A minibinder against a bacterial esterase, one replacement at a time

The binder covers a largely polar surface of a bacterial esterase, formed by loops and short stretches of helix and dotted with acidic and basic side chains. It is a 94-residue minibinder that meets this surface with its first two helices and the loop between them. Binding was never measured, so every structure and outcome described here is a computed prediction.

Target sequence: MTTLIERPDDPVGEESAPGNAVIVHGKPGREEYYNPDVPSSSNHHWLPWLAKQLIVRDIPAHTPEMPHAYAPNYPAWCREFERYDVNPGTLLVAHSCGSGFLVRWLSEHPAVRVNRVVLVAPWLDPDGNRAPGFFDFAIDPGLVGRTAGLTILNSDDDGEQIQRTVRILRDALPGAGYREMHGLGHFGSNDLGGVAFPELLSLLTDPATVPA

Starting binder sequence: NIILKYIGLDIKIRKIIIKQIKAKNNEDFDADGAFRSLWDDKRMVRKLEEMLKTGKNVEEIKELIKILEKQIKILEDLLRKHGADPKDIKNVGM

Structure prediction before any mutation:
């Protein structure tokens, strides 16, 4: 019987693959949320596809389903998010309201370091009337330095509030990478032509795509 | 055309969502969901109109546009009925 080659003690840790990932969905409408014939937010569009791509790369991918997500409550989202180990090997990726949640959570947890972060179509409720209280926080300008690279992923034809949020984040986080795509709207399946989102996977996994 | 297939599926899902929004009274009206649906439908019309310029799948594209325009009218009427600012309705998808 051939003895398997054991990996030596990780000499530095920084060359290891990421240890896990957390994928945070956006804010659904109320009627969408309660319709049993519509996929749940964590099982919609590219999110389950991405989770599987990470899983086949030996990266456990967690996809929390946020309670009453149509009326987001920050402590409730924190409780669900914090069920998972979030550490320097953790990839973080989120969509829309979920991207805004990650910005807040990382801003308010300055002792936490993570791996790469990708904010897909980020939303911070810039008019303040669709998720009252959910984004009552100050963005930590040092946030990017606690990641292995943070990328804002935007489409040039997404909604006005997304474009405004992107401007807010780019001004507040000048060290963040920026990737602009064209004609992909809010990154739904009807724009992607399916559930696959290879550009996003590359931003999370490809060494050549890490922003400075 | 794979994009047309996904647009068709999205239209079916949106039809269900709009029916549920339409069934709610003033106190339960999901204005946020209605604006989101309106944005999506308006944007899909623009995407289909651009695809129409290729001269391919013309009959299918025209049929999808017709369905979306009906949904857009329903959503705009619902938003007006429930007191949404006409400027916000007009500017959706700009």
């Amino acid at each position: 019987m051939t003895t398997l080659i054991e990996r030596p003690d990780d000499p530095v840790g920084e060359e290891s693959a990421p240890g896990n990932a957390v994928i945070v969905h956006g804010k659904p409408g109320r009627e969408e949320y309660y319709n049993p014939d519509v996929p749940s937010s964590s099982n919609h569009h590219w999110l389950p596809w991405l989770a599987k791509q990470l899983i086949v790369r030996d990266i456990p991918a967690h996809t929390p389903e946020m309670p009453h997500a149509y009326a987001p409550n920050y402590p409730a989202w924190c409780r669900e998010f914090e069920r998972y180990d979030v550490n320097p090997g953790t990839l973080l990726v989120a969509h829309s309201c979920g991207s805004g949640f990650l910005v807040r959570w990382l801003s308010e947890h300055p002792a936490v370091r993570v791996n790469r972060v990708v904010l897909v179509a980020p939303w911070l409720d810039p008019d303040g009337n669709r998720a009252p209280g959910f984004f009552d926080f100050a963005i930590d300008p040092g946030l990017v330095g606690r990641t292995a690279g943070l990328t804002i992923l935007n489409s040039d034809d997404d909604g006005e509030q997304i474009q405004r949020t992107v401007r807010i984040l780019r001004d507040a986080l000048p060290g963040a990478g920026y990737r602009e795509m064209h004609g992909l709207g809010h990154f739904g399946s009807n724009d992607l032509g399916g559930v696959a989102f290879p550009e996003l996977l590359s931003l999370l996994t490809d060494p050549a795509t890490v922003p400075a | 055309n794979i994009i047309l297939k996904y647009i068709g599926l999205d239209i079916k899902i949106r039809k269900i969502i709009i029916k549920q929004i339409k069934a709610k009274n003033n106190e339960d009206f999901d204005a946020d969901g209605a604006f989101r649906s309106l944005w999506d439908d308006k944007r899909m019309v623009r995407k289909l109109e651009e695809m129409l310029k290729t001269g391919k799948n013309v009959e299918e594209i025209k049929e999808l546009i017709k369905i979306l325009e009906k949904q857009i009218k329903i959503l705009e009427d619902l938003l007006r009925k429930h007191g949404a600012d006409p400027k916000d309705i007009k500017n959706v998808g700009m």

At the start, helix 1 runs from the target's Asn190 and Gly193 to its Glu31 and Asn35. The binder's loop lies beside target Arg30, and helix 2 reaches from target Lys27 and Arg130 to Asp157, His186 and Asp191. Each candidate makes one replacement in the incumbent, the best binder so far, and is compared with it.

The first candidate, Asp30His, weakens the modelled interaction. In the binder's loop, Asp30 rests against target Arg30 and forms a hydrogen bond to its backbone. Histidine keeps the contact but loses the bond, probably because its ring cannot reproduce the geometry of a carboxylate. Binder Gln20 and Asp32 also lose their packing against target Glu31 and Arg130, respectively.

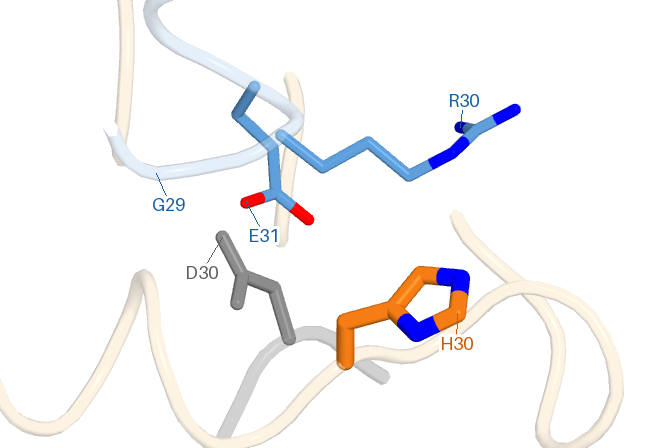
Asp30His beside target Gly29, Arg30 and Glu31, with the old side chain in gray, the new one in orange and target residues in blue. Here and below, any dashes link polar atoms that lie close in one sampled model; the text follows the consensus of the predictions, so the two can differ.

Ile2Gln is expected to enhance affinity, and it becomes the incumbent. At the beginning of helix 1, either side chain only grazes target Gly193. A polar residue may suit this peripheral spot, but the contacts do not explain the gain.

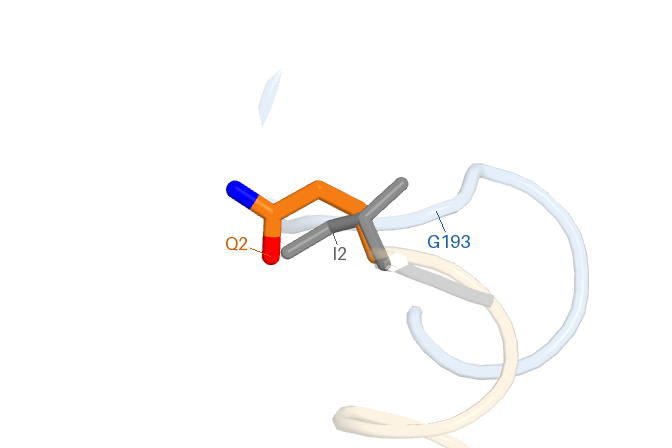
Ile2Gln near target Gly193.

With Arg43Asp, the modelled interaction gets much weaker. From helix 2, Arg43 forms salt bridges with target Asp157 and Asp191 and a hydrogen bond to the backbone of Gly183. The variant cannot be placed reliably on the target. A likely cause is that aspartate brings a negative charge to an already acidic patch and lacks arginine's reach.

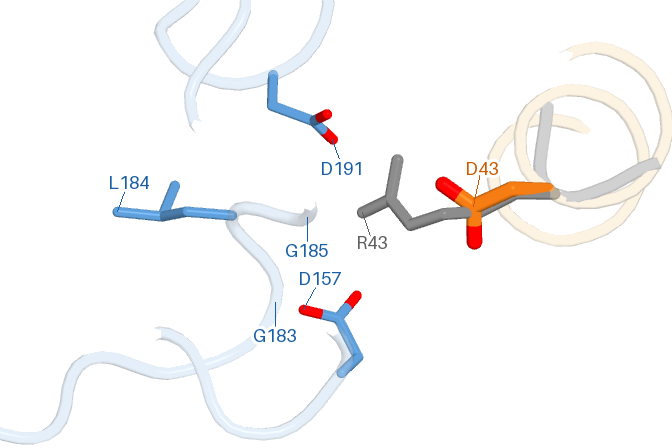
Arg43Asp laid onto the incumbent's pose, with target Asp157, Gly183, Gly185 and Asp191.

Asp30Ser is expected to reduce affinity. In this incumbent, Asp30 forms hydrogen bonds to the backbone of both target Arg30 and Glu31, whereas serine only brushes Glu31. The replacement removes a negative charge from beside that glutamate, but the backbone bonds appear to be worth more than any relief from repulsion.

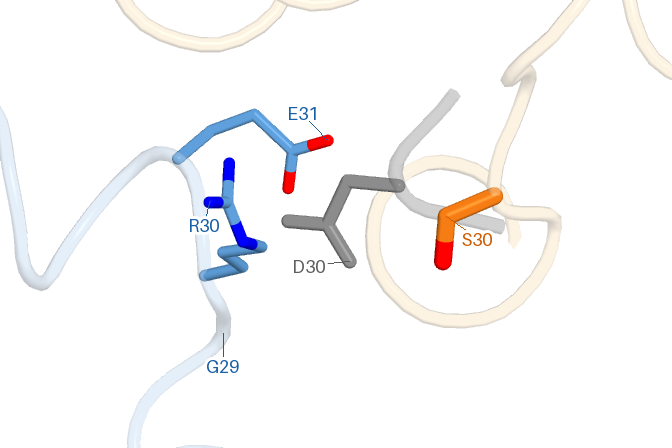
Asp30Ser with target Gly29, Arg30 and Glu31.

Gln20Val leaves predicted affinity about the same, so the incumbent stays. In helix 1, Gln20 lies against target Glu31 and Asn35. Valine keeps only the Glu31 contact, while binder Lys24 gains a salt bridge to that glutamate, and the two changes may offset each other.

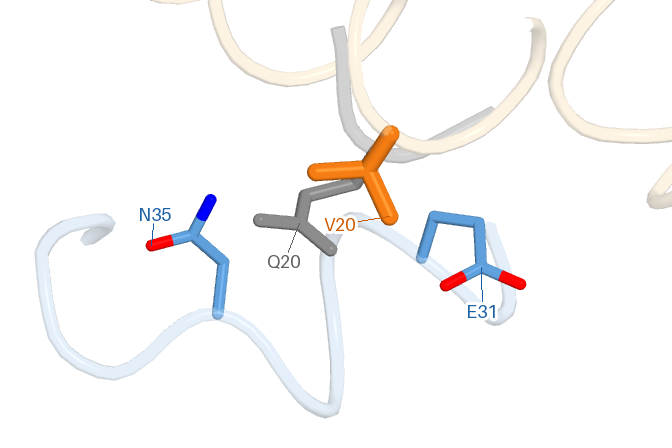
Gln20Val beside target Glu31 and Asn35.

Next comes Gly33Ala, which greatly weakens the modelled interaction. Neither residue makes much contact from this spot in helix 2: glycine skims target Gly29, and alanine skims Glu31. However, binder Asp30 loses its packing on target Arg30 and its bond to the Glu31 backbone, and binder Ile17 comes away from target Glu32. This suggests that even an added methyl group disturbs the fit of nearby residues.

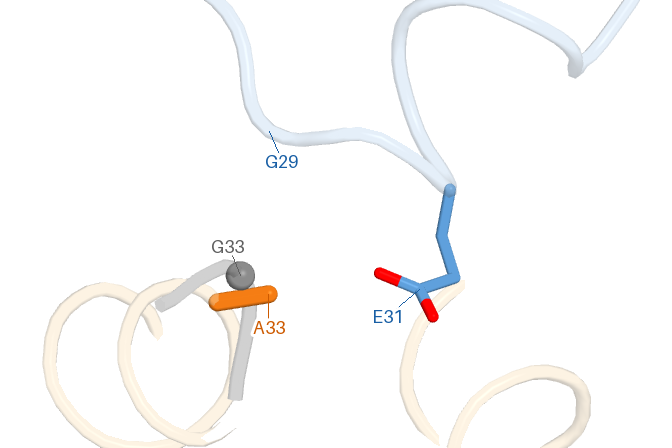
Gly33Ala with target Gly29 and Glu31.

The modelled interaction gets weaker with Arg36Thr. In helix 2, Arg36 bonds to the backbone of target Lys27, lies against Pro28 and pairs with Glu32. Threonine exchanges these contacts for a hydrogen bond to target Arg130. Further along the helix, binder Trp39 loses target Asp158, and binder Arg43 loses target Asp157 and Gly183, so some of the cost may be indirect.

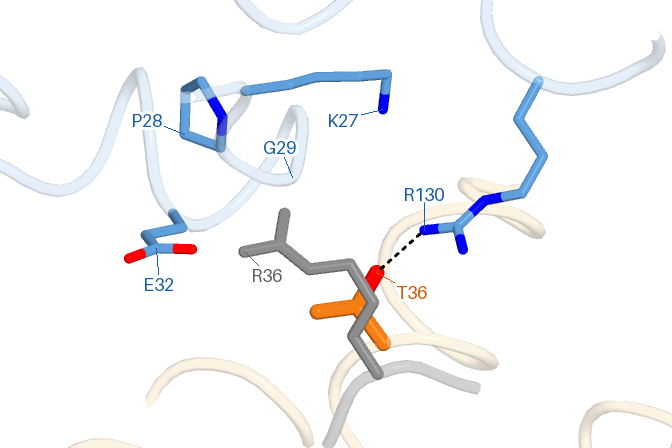
Arg36Thr among target Lys27, Pro28, Glu32 and Arg130.

Asp30Ala is expected to reduce affinity sharply. The alanine side chain cannot accept hydrogen bonds from the backbone of target Arg30 and Glu31, and it makes no lasting contact at all. Binder Arg43 also loses its links to target Asp157 and Gly183. Together with the histidine and serine results, this suggests that the aspartate anchors the binder's loop.

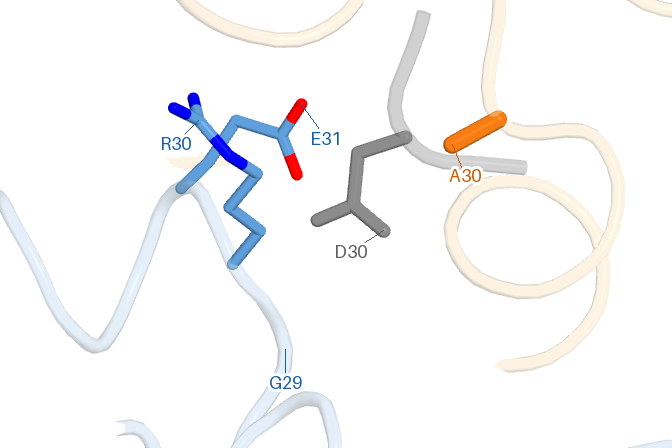
Asp30Ala next to target Gly29, Arg30 and Glu31.

Tyr6Arg makes little difference to the modelled interaction and is not kept. The tyrosine in helix 1 lies across target Ser189, Gly193 and Gly194, of which arginine retains only Gly193. Binder Ile13 and Trp39 also lose contact with target Val38 and Gly159, respectively. The contacts do not show why these losses are tolerated.

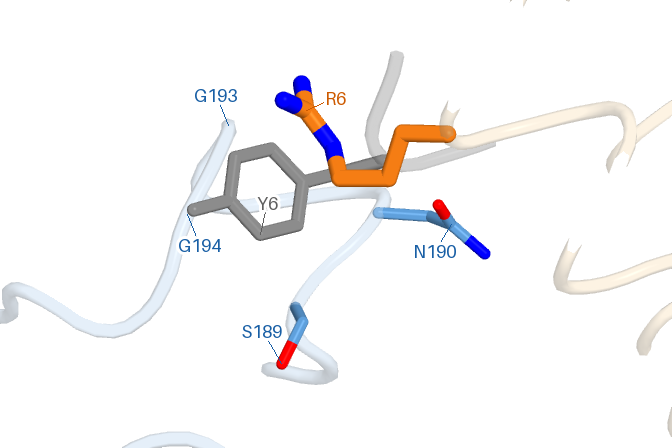
Tyr6Arg with target Ser189, Asn190, Gly193 and Gly194.

For Lys47Asn, the prediction is a much weaker interaction. Lys47 extends from helix 2 to form a salt bridge with target Asp191, which the shorter, neutral asparagine hardly reaches. Binder Asp10 also loses contact with target Asn190, though the missing charge pair is the simpler explanation.

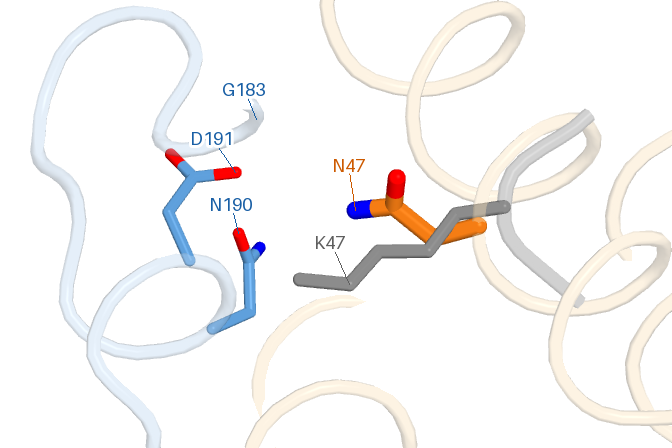
Lys47Asn near target Gly183, Asn190 and Asp191.

Tyr6Phe is expected to reduce affinity. Without its hydroxyl, the ring still covers target Ser189, Gly193 and Gly194. It now also touches target Asn190, while binder Asp10 loses its contact there. So small an exchange offers no clear reason for the decline.

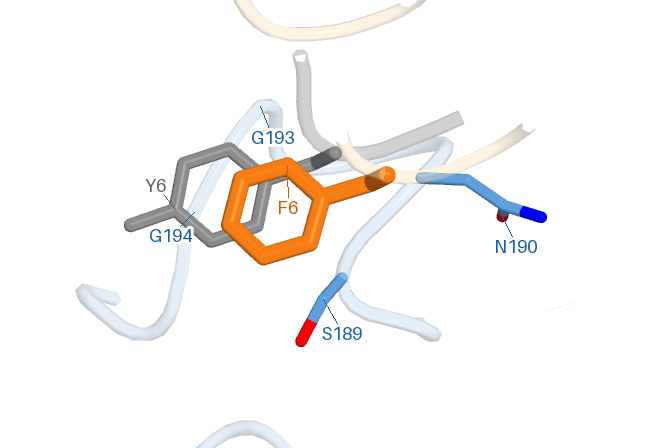
Tyr6Phe beside target Ser189, Asn190, Gly193 and Gly194.

Trp39Arg makes the modelled interaction far weaker. In the incumbent, this helix 2 tryptophan rests on target Asp158, Gly159 and His186; with arginine, no dependable arrangement of the complex emerges. A positive charge might seem suited to the nearby acids, but the site appears to need the broad, flat indole ring.

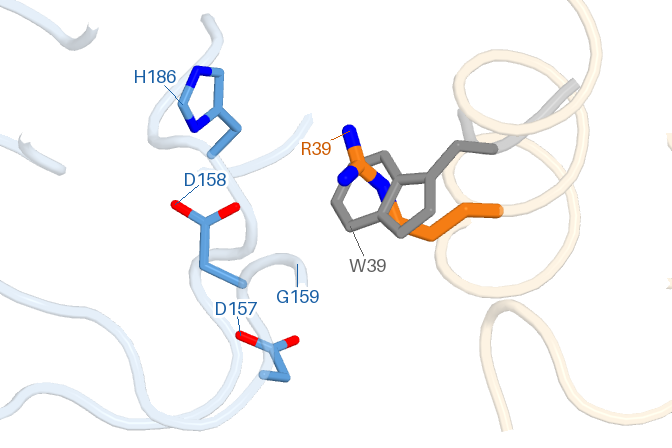
Trp39Arg superimposed on the incumbent's pose, with target Asp157, Asp158, Gly159 and His186.

With Arg36Asn, expected affinity is essentially unchanged, and the incumbent keeps arginine. Asparagine gives up the contacts with target Lys27, Pro28 and Glu32 and only grazes Arg130, so those contacts seem dispensable. The earlier cost of threonine may instead come from its branched side chain unsettling helix 2, which would fit the contacts that binder Trp39 and Arg43 lose in that candidate.

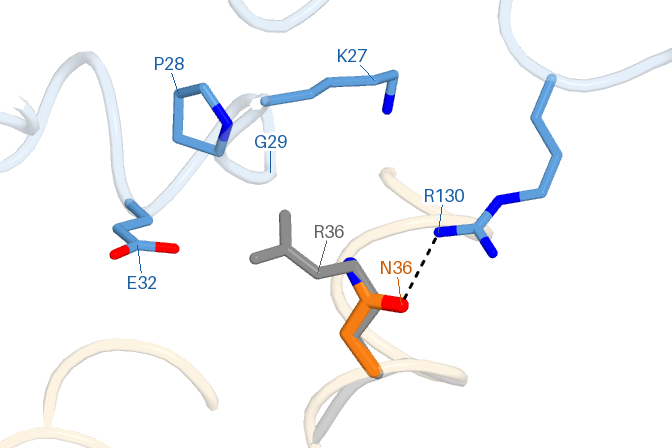
Arg36Asn with target Lys27, Pro28, Glu32 and Arg130.

Lys47His is expected to reduce affinity greatly. The salt bridge to target Asp191 disappears with no stable contact in its place, and binder Arg43 loses its bond to the backbone of target Gly183. Histidine is shorter than lysine and mostly uncharged at neutral pH. Like asparagine, it points to a need for reach and positive charge here.

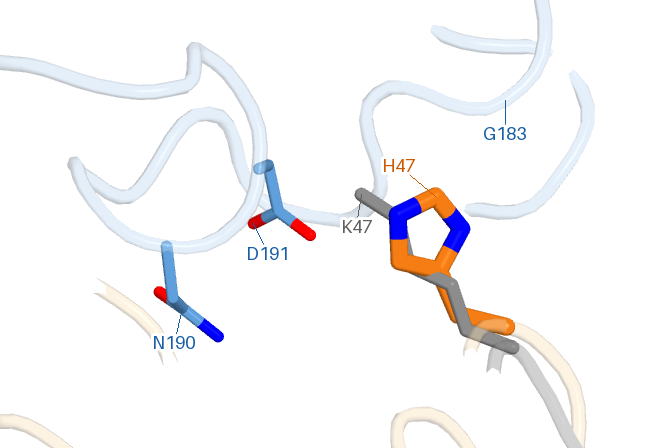
Lys47His near target Gly183, Asn190 and Asp191.

Asp10Thr strengthens the modelled interaction and joins Ile2Gln in the incumbent. In helix 1, both side chains lie against target Asn190. With threonine present, binder Asp40 gains a hydrogen bond to that asparagine, although it also sits near the like charge of target Asp191, and binder Arg43 loses its bond to target Gly183. Removing one carboxylate from this area may let another settle against the asparagine.

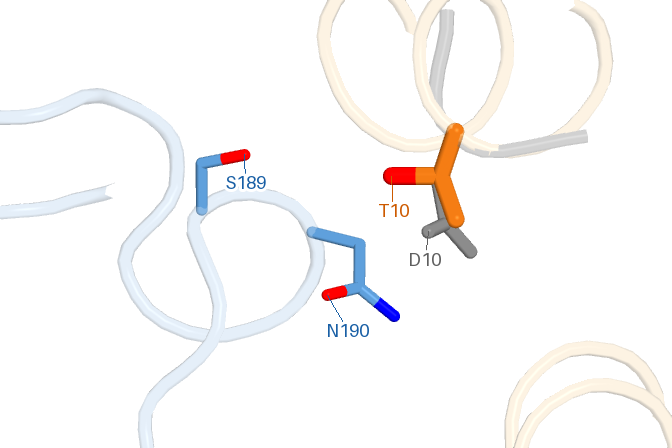
Asp10Thr beside target Ser189 and Asn190.

Tyr6Arg, tried on this new incumbent, makes the modelled interaction much weaker. Arginine bonds to the backbone of target Gly193 but gives up the ring's contacts with Ser189 and Gly194. Binder Thr10 switches from packing to hydrogen bonding with target Asn190, and binder Ile3 and Ile17 lose target Gly193 and Val38, respectively. The same replacement is neutral alongside binder Asp10, so its effect depends on the neighbour one helical turn away.

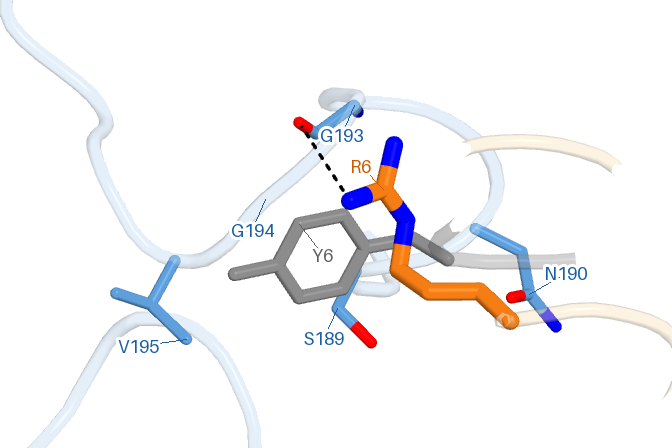
Tyr6Arg with target Ser189, Asn190, Gly193, Gly194 and Val195.

Tyr6Phe, also tried again, leaves the modelled interaction about level and is not adopted. Both rings cover target Ser189, Gly193 and Gly194, and binder Arg43 adds a contact with target Gly185. The hydroxyl seems dispensable alongside binder Thr10, although removing it carries a cost alongside Asp10.

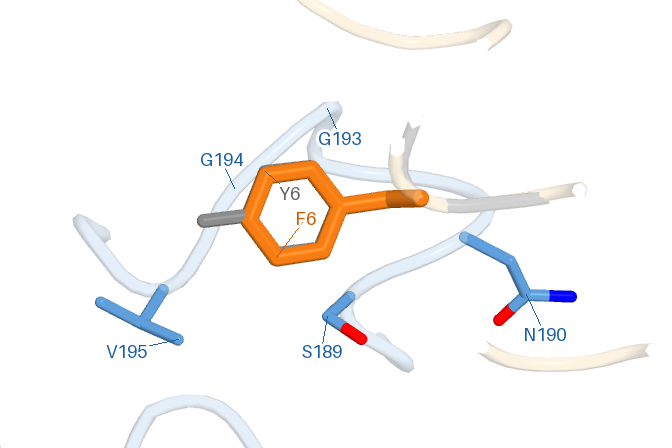
Tyr6Phe with target Ser189, Asn190, Gly193, Gly194 and Val195.

Gln20Ser is expected to enhance affinity and is carried forward. Serine preserves both the packing against target Glu31 and the hydrogen bond to Asn35. Binder Lys24 gains a salt bridge to target Glu31, and binder Arg43 settles against target Gly185. Valine at position 20 also allows that bridge, on an earlier incumbent, but lacks the hydrogen bond and brings no gain. The benefit may therefore come from a side chain that is both small and polar.

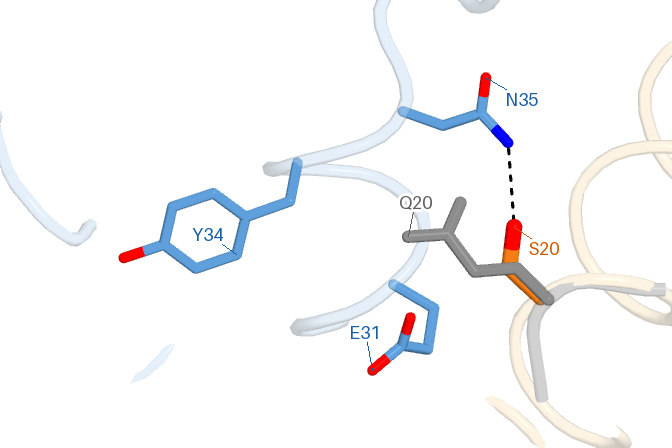
Gln20Ser beside target Glu31, Tyr34 and Asn35.

The best design overall is Ile2Gln+Asp10Thr+Gln20Ser. Its modelled interaction is far stronger than that of the starting binder, and its interface is predicted with confidence.

Final binder sequence: NQILKYIGLTIKIRKIIIKSIKAKNNEDFDADGAFRSLWDDKRMVRKLEEMLKTGKNVEEIKELIKILEKQIKILEDLLRKHGADPKDIKNVGM

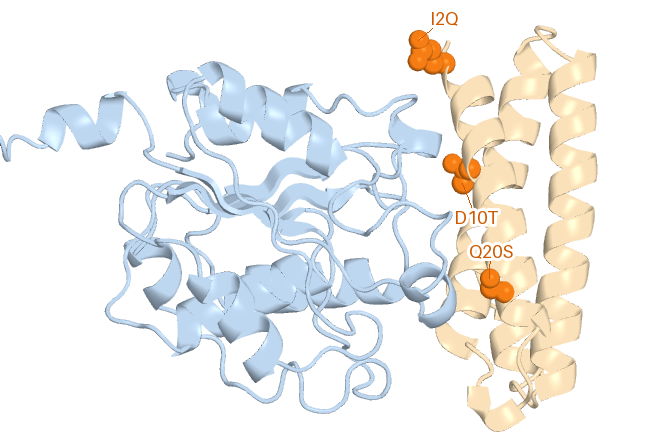
The whole final complex, with the target in pale blue, the binder in pale orange and the side chains of Ile2Gln+Asp10Thr+Gln20Ser as orange spheres.

Against this target, the predictions favor a binder anchored by helix 2 and the loop before it. Long, positive side chains at binder positions 43 and 47 meet the acidic patch of target Asp157 and Asp191, while binder Trp39 spreads over target Asp158, Gly159, Gly185 and His186. Binder Asp30 holds the backbone of target Arg30 and Glu31, apparently helped by the small size of binder Gly33. Along helix 1, the preferred residues are glutamine at 2, tyrosine at 6, threonine at 10 against target Asn190, and serine at 20 within bonding reach of target Asn35.

The predictions argue against reversing the charge at binder position 43, putting a shorter, neutral residue at 47, trading the ring at 39 for a charge, removing the carboxylate at 30 or adding bulk at 33. Position 36 accepts arginine or asparagine but fares worse with threonine. At position 6, tolerance for arginine or phenylalanine changes with the residue at 10, so those two binder positions are best judged together.